The target was a sulfurtransferase with the sequence: MFIYTVSAIGAGLLYMLYKRYVPVLGVPCREDFSDQLDSNDILLDIRDYNVASKNPINGSYSIPAAYLLRYMEEIPGKQVHIVASDRLEKNWAIRVLRKKGYRVIGYSLAGCGCQ

The starting antibody Fv was: VH: EVQLVESGGGLVQPGGSLRLSCAASGFTISDSAMNWVRQAPGKGLEWVGEIRNIGKKDTTHYAESVKGRFTISRDDSKNSLYLQMNSLKTEDTAVYYCARIQPYYDSSDNDDDSEDPWGQGTTVTVSS VL: DIVMTQTPLSLSVTPGQPASISCKSSQSVVFFLGYSSLNWVLQKPGQSPQRLIYEATNRDSGVPDRFSGSGSGTDFTLKISRVEAEDVGVYYCMQLLTQPTFGQGTKLEIK

Structure prediction before any mutation:
């Protein structure tokens, strides 16, 4: 009983760490993304609707992270730059987008930059 | 008080059309993920479709069983949700509920929109 | 589509005894931060559905603490520690990670 409980907690922590770090590899953080986007690149805003509507980003295509699995085929291109609220949000989005054949060329964190 | 009220159900022949309405009060329907869910007599719940503002436009998705026949729309000035049902089949006989259903609880907004209200339902009967 | 499978489909329980309902998804319904996009909904006789549990484990306001949700990923359980007469109805699990889908429902009756 006790050993299985400790092992379960340890496995859960490893899974959360894996999900935090694996998808971020090879995707640069960019604060000046408008200069680096080609005409075929999509600026994808994955922030929650409430956050995005209060601080909209010009030229962005908005799909909140919670709806991404439902609506990602609505994205009018396969090469995206992500705008996210935090690192957990962008890591998850990078993973699901890559799994579906999207190329994530960079990300930005609204409000805190590339710290 | 958050409330949803459906109307517009009735008896219709196969191949007919019917439009359901859902009036919302206590919240703004345009800011919400709105859904239609149905329940055939003696059966379980079946999701019909949703409307949500995605990418600065209303985006709709439908269950495969109704795609191409049903259309969800919203009138923000009346705070109302609609379901246009065309080419109705006997299999569409059900109680139809409108509901606000959020995929997860968002605590980043202090508005506390954690409720997922359902209406009382309106009955659609498709029969010769 | 993610298929949700509930067991049992029917329960007959003596008042005061526990009840347990299983829900299994055909794919993981885990969202970021490790949360599961899984709700439990109760439809009492003659009433509209109402949410009991959200994100697999969180009780809605006003839901008695004898109700508890557990599980993650693909395997979920709703437990009622002591069934009361007011708990009669049909219990559904539903996933919200993709296009929403419901389990078949579990009818709870008093023996």

All structures and outcomes below were computed, so each verdict reflects a predicted complex and not a laboratory measurement.

## Mutant 1: L:F31->I

Following L:F31->I, the binder was predicted to bind about as strongly as before. (H: and L: mark its heavy and light chains, each numbered sequentially; target residues have no prefix.) In CDR-L1, the phenylalanine had rested against A65, A66 and W92, whereas the smaller isoleucine only grazed A66 and W92. The lost packing had no evident cost. The starting design remained the reference, meaning the best design so far.

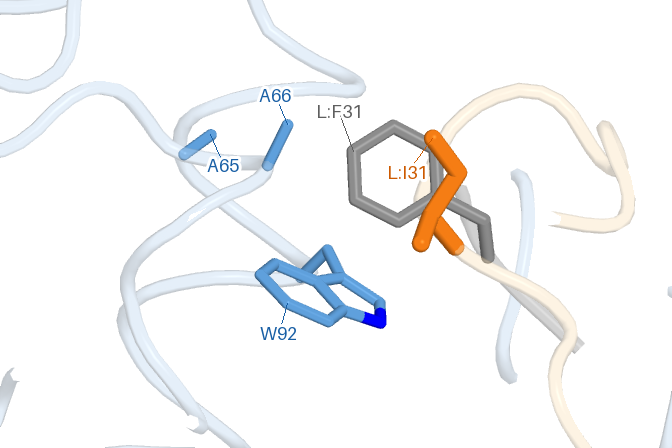
L:F31->I beside A65, A66 and W92, with the old side chain in gray, the new one in orange and target residues in blue. In every panel, a dashed line is a polar contact in that particular model; the text counts only contacts that most of the models share.

## Mutant 2: H:D106->S

H:D106->S appeared to have no effect on predicted binding. Neither aspartate nor serine made a lasting target contact at this CDR-H3 position, which may explain why removing the negative charge mattered little. The substitution was not kept.

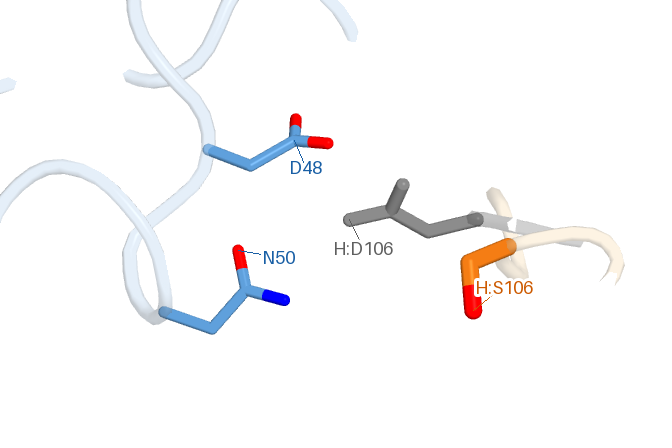
H:D106->S with target residues D48 and N50.

## Mutant 3: H:K56->L

Swapping in H:K56->L left an equally good binder in the prediction. Neither the charged lysine nor the nonpolar leucine engaged the target consistently from this CDR-H2 position. Elsewhere, H:D106 gained a hydrogen bond to N50 and H:E50 lost its packing against R70, with no net effect. The reference was unchanged.

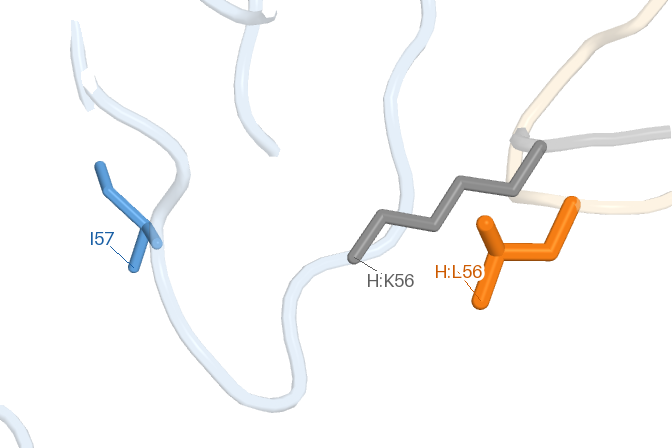
H:K56->L with target residue I57.

## Mutant 4: L:F32->Y

L:F32->Y was likely an improvement, according to the prediction. This CDR-L1 phenylalanine had packed only against W92. Tyrosine kept that contact, extended to A65, L88 and E89, and formed a hydrogen bond with E89, although neighbouring L:L33 lost contact with L88. The added hydroxyl plausibly suited a patch where an acidic side chain lies beside nonpolar ones. This mutant became the reference.

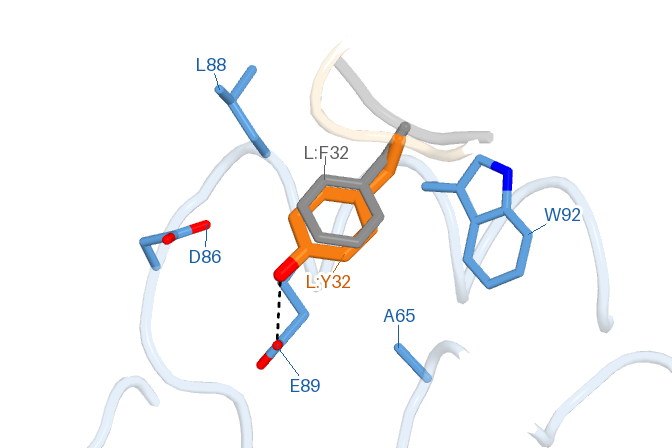
L:F32->Y among target residues A65, D86, L88, E89 and W92.

## Mutant 5: H:E50->F

Checked in silico, H:E50->F looked like a severe downgrade. The CDR-H2 glutamate had lain against R70 and Y71, forming a salt bridge with the former and a hydrogen bond with the latter. A phenylalanine side chain can supply neither bond and is bulkier. Lost polar pairing or crowding may have been responsible, but the mutant could not be placed reliably on the target, so its contacts were unknown. Glutamate was retained.

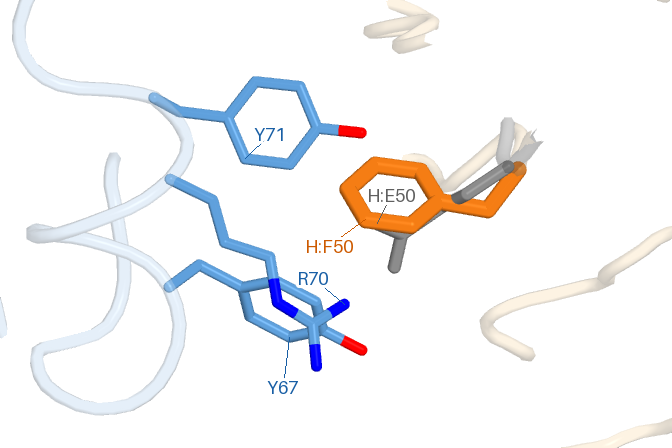
H:E50->F laid onto the reference pose, with target residues Y67, R70 and Y71.

## Mutant 6: H:K56->T

Following H:K56->T, modelled binding was about as strong as before. In the current reference, the lysine brushed I57, G59 and S60, while threonine made only glancing contact with Y61. Together with the earlier leucine result, this suggested that the side chain contributed little at this CDR-H2 position. The substitution was set aside.

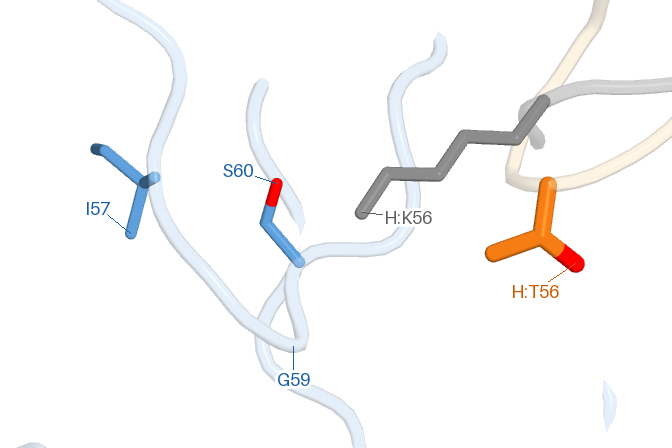
H:K56->T with target residues I57, G59 and S60.

## Mutant 7: H:R52->L

H:R52->L appeared to improve predicted binding. The CDR-H2 arginine had lain against Y49 and Y67, and leucine reached Y71 as well. A compact nonpolar side chain probably fitted this tyrosine cluster better than a long, charged one. In addition, H:I54 gained packing against Y61, H:K56 formed a hydrogen bond to the I57 backbone, and L:L33 regained L88. The substitution was carried forward alongside L:F32->Y.

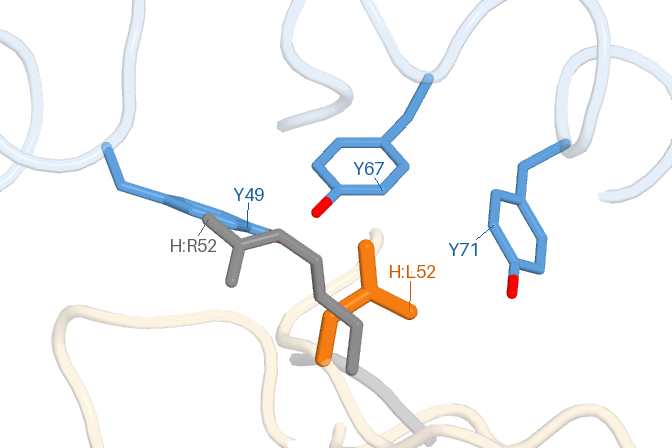
H:R52->L among target residues Y49, Y67 and Y71.

## Mutant 8: L:T98->L

Swapping in L:T98->L gave a stronger predicted binder. The CDR-L3 threonine had contributed a backbone hydrogen bond with R70. Leucine preserved it and added packing against L69, so the gain plausibly came from covering more nonpolar surface. Farther away, H:D106 gained a hydrogen bond to N50, and the bond between H:K56 and I57 disappeared. This mutant became the new reference.

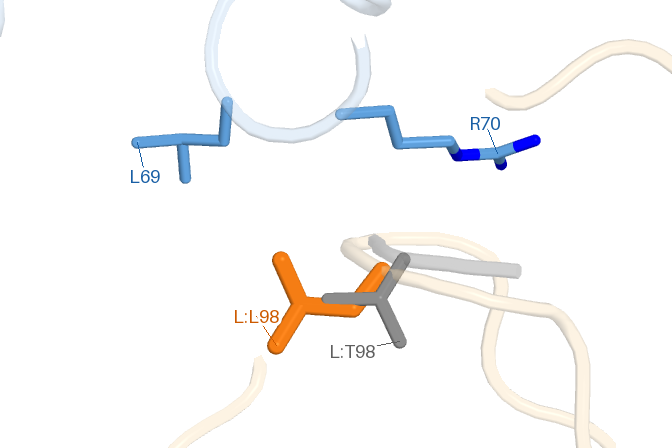
L:T98->L beside target residues L69 and R70.

## Mutant 9: L:Y32->K

L:Y32->K was predicted to be an improvement. Lysine kept the CDR-L1 packing against L88 and W92 but gave up the tyrosine's contact with E89, including the hydrogen bond. L:L33 gained contact with R20, while H:Y104 lost A66 and H:D106 lost its bond to N50.

These contacts did not readily explain the gain. A positive charge may have suited the nearby acidic D86 and E89, although no salt bridge was seen in this mutant. Lysine replaced tyrosine in the reference.

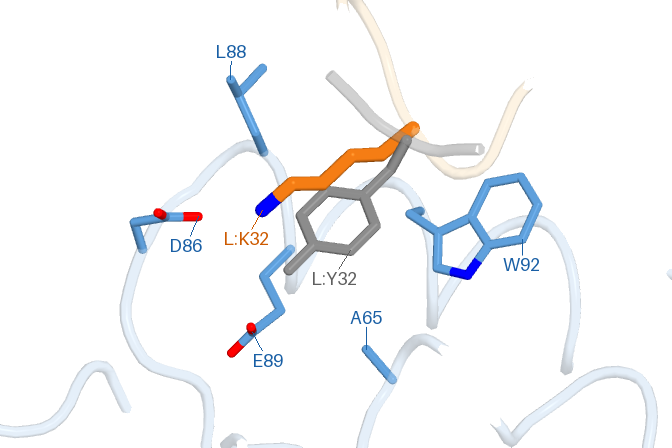
L:Y32->K among target residues A65, D86, L88, E89 and W92.

## Mutant 10: H:A33->L

Checked in silico, H:A33->L looked like a downgrade. Both residues contacted Y67 from CDR-H1, but the surrounding contacts changed. H:L52 lost Y67, H:N53 lost its backbone hydrogen bond with Y49, and the bond between the H:G55 and S62 backbones disappeared. New contacts from H:K57 and H:T59 to E74, and from H:H61 to R70, did not compensate. The larger side chain probably displaced CDR-H2, and alanine was retained.

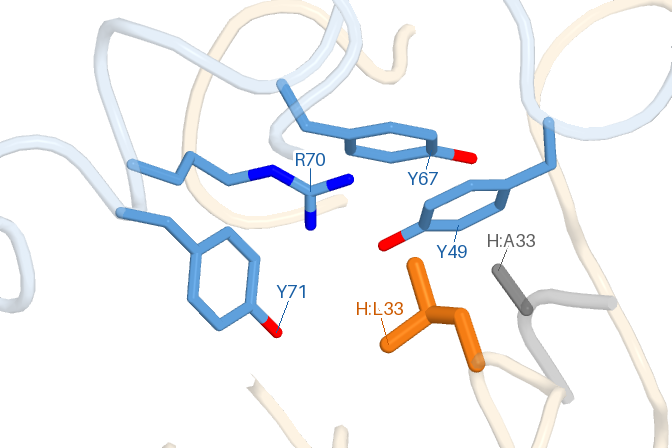
H:A33->L with target residues Y49, Y67, R70 and Y71.

## Mutant 11: H:L52->T

Following H:L52->T, the binder was predicted to bind more weakly. Leucine had spanned Y49, Y67 and Y71, whereas threonine reached only Y71. H:I54 also lost Y61 and E74, although H:N53 gained contacts with Y49 and H:H61 with R70. Since both arginine and threonine fared worse than leucine, this CDR-H2 position seemed to favor a nonpolar side chain large enough to bridge the rings. Leucine stayed.

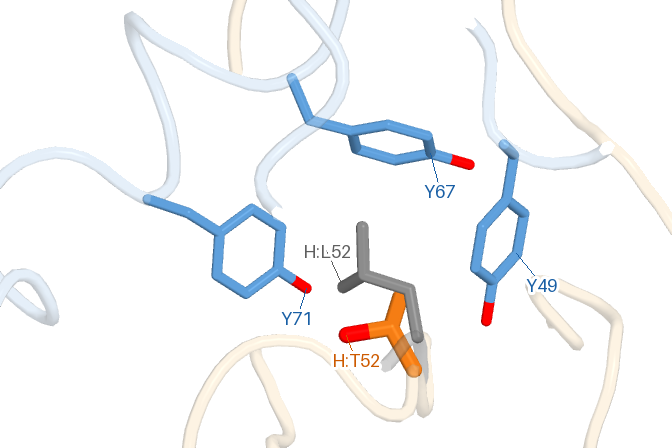
H:L52->T among target residues Y49, Y67 and Y71.

## Mutant 12: L:L97->D

Swapping in L:L97->D left a weaker binder in the prediction. The CDR-L3 leucine had packed against L69, but aspartate only skimmed L69 and R70. A short, charged side chain was probably a poor partner for the nonpolar L69, and it formed no compensating salt bridge with R70. The substitution was discarded.

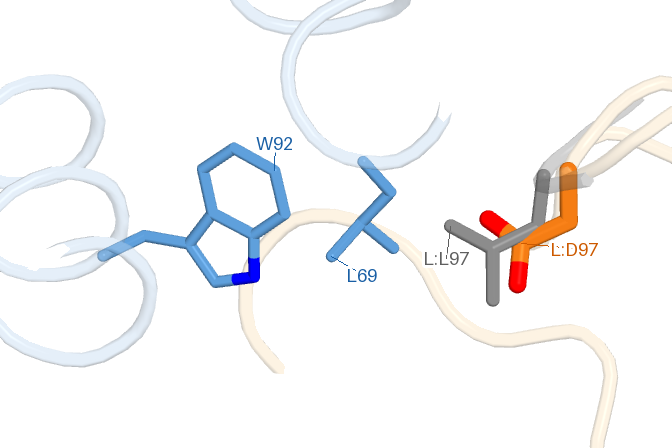
L:L97->D with target residues L69 and W92.

## Mutant 13: H:I54->E

H:I54->E was likely a wash for computed binding. The CDR-H2 isoleucine had contacted Y61, I63, Y71 and E74. Glutamate kept all but Y71 and brought its negative charge close to that of E74, while H:T59 also lost Y71. These changes would ordinarily be unfavorable, and the contacts did not explain why they were tolerated. The reference kept isoleucine.

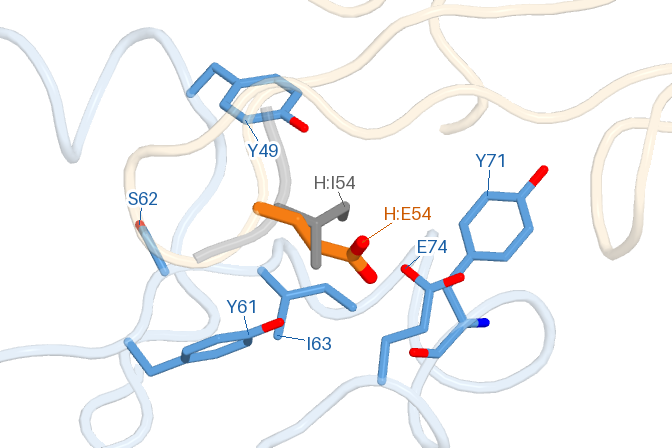
H:I54->E with target residues including Y61, I63, Y71 and E74.

## Mutant 14: H:Q102->M

Checked in silico, H:Q102->M looked neutral. The CDR-H3 glutamine had made only marginal contact with Y67. Methionine settled against Y49 instead, a reasonable partner for a flexible nonpolar side chain, while L:L33 lost contact with R20. The exchange brought no net benefit and was not carried forward.

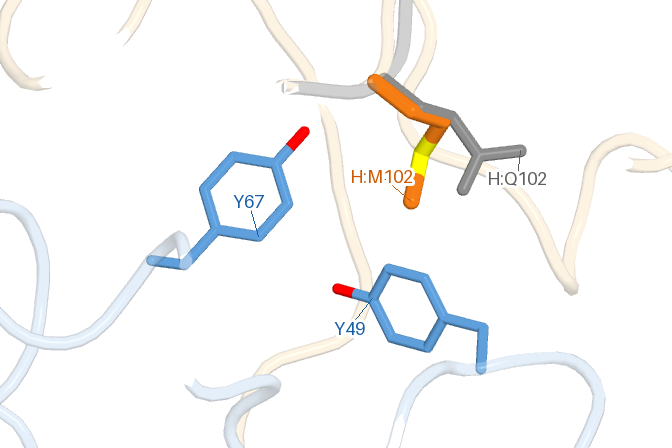
H:Q102->M with target residues Y49 and Y67.

## Mutant 15: L:L96->V

Following L:L96->V, modelled binding was weaker. The backbone hydrogen bond between this CDR-L3 position and R70 persisted, but L:P100 no longer packed against R70. Valine branches closer to the backbone than leucine and may have altered how the loop sat around the arginine, an indirect effect that the contacts could only suggest. Leucine was retained.

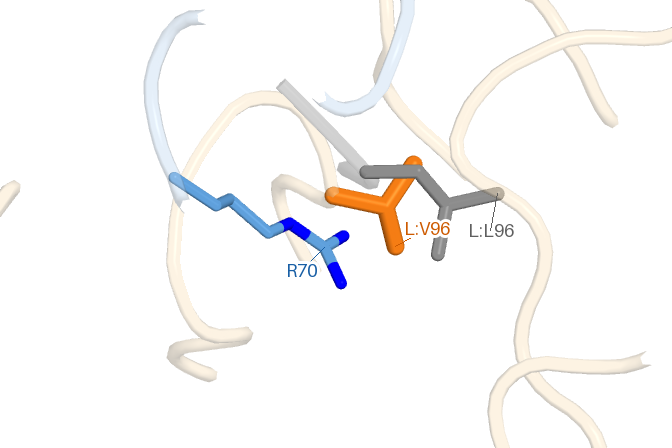
L:L96->V beside target residue R70.

## Mutant 16: H:D31->Y

H:D31->Y appeared to leave predicted binding unaffected. The CDR-H1 aspartate had lightly touched Y49, and the larger tyrosine rested against S53. Contact with a small polar residue probably offered the ring little nonpolar surface to cover. The reference was unchanged.

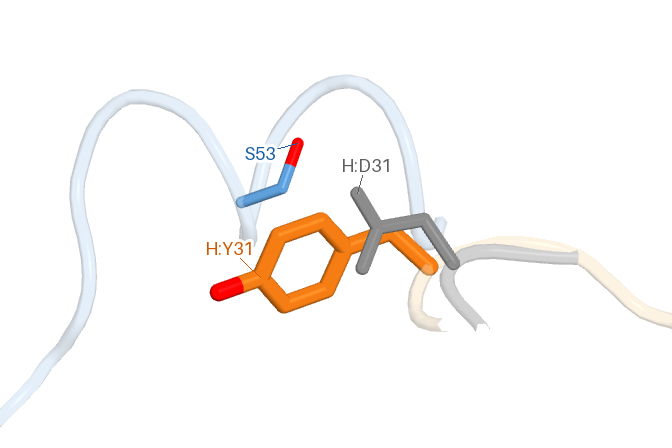
H:D31->Y beside target residue S53.

## Mutant 17: L:L33->N

Swapping in L:L33->N left a binder predicted to be about as good as the reference. The CDR-L1 leucine had packed against R20, which the polar asparagine scarcely reached. Meanwhile, L:K32 gained packing and a salt bridge with E89, and H:Y104 regained A66. These gains may have offset the loss. The substitution was not kept.

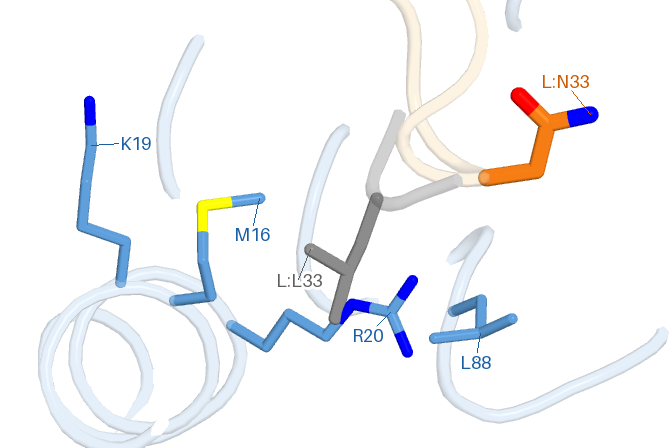
L:L33->N with target residues M16, K19, R20 and L88.

## Final design and predicted preferences

The best design overall was mutant 9: VH: EVQLVESGGGLVQPGGSLRLSCAASGFTISDSAMNWVRQAPGKGLEWVGEILNIGKKDTTHYAESVKGRFTISRDDSKNSLYLQMNSLKTEDTAVYYCARIQPYYDSSDNDDDSEDPWGQGTTVTVSS VL: DIVMTQTPLSLSVTPGQPASISCKSSQSVVFKLGYSSLNWVLQKPGQSPQRLIYEATNRDSGVPDRFSGSGSGTDFTLKISRVEAEDVGVYYCMQLLLQPTFGQGTKLEIK

It carried H:R52->L, L:T98->L and L:F32->K, the last reached by way of tyrosine. It was predicted to be a far better binder than the starting design, although confidence in its modelled interface was only moderate.

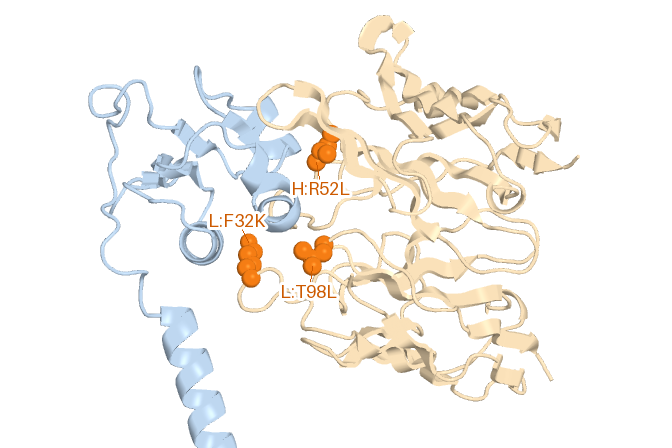
The final complex, with the target in pale blue, the binder in pale orange and the side chains that differ from the start as orange spheres.

The predictions favored a binder centred on the helical target residues Y67, L69, R70 and Y71, together with Y49. On the heavy chain, they favored glutamate at H:50 to pair with R70 and Y71, leucine at H:52 to span the tyrosines, and a small residue at H:33 beside Y67. On the light chain, they favored leucines at L:97 and L:98 to cover L69, and leucine at L:96, where CDR-L3 held R70 through its backbone. At L:32, beside L88, E89 and W92, a side chain combining nonpolar length with a polar tip did best, with lysine ahead of tyrosine and tyrosine ahead of phenylalanine.

The predictions argued most strongly against phenylalanine at H:50. They also disfavored added bulk at H:33, a short polar residue at H:52, aspartate at L:97 and valine at L:96. The substitutions tried at H:31, H:54, H:56, H:102, H:106, L:31 and L:33 made little difference, even where they added or removed a contact.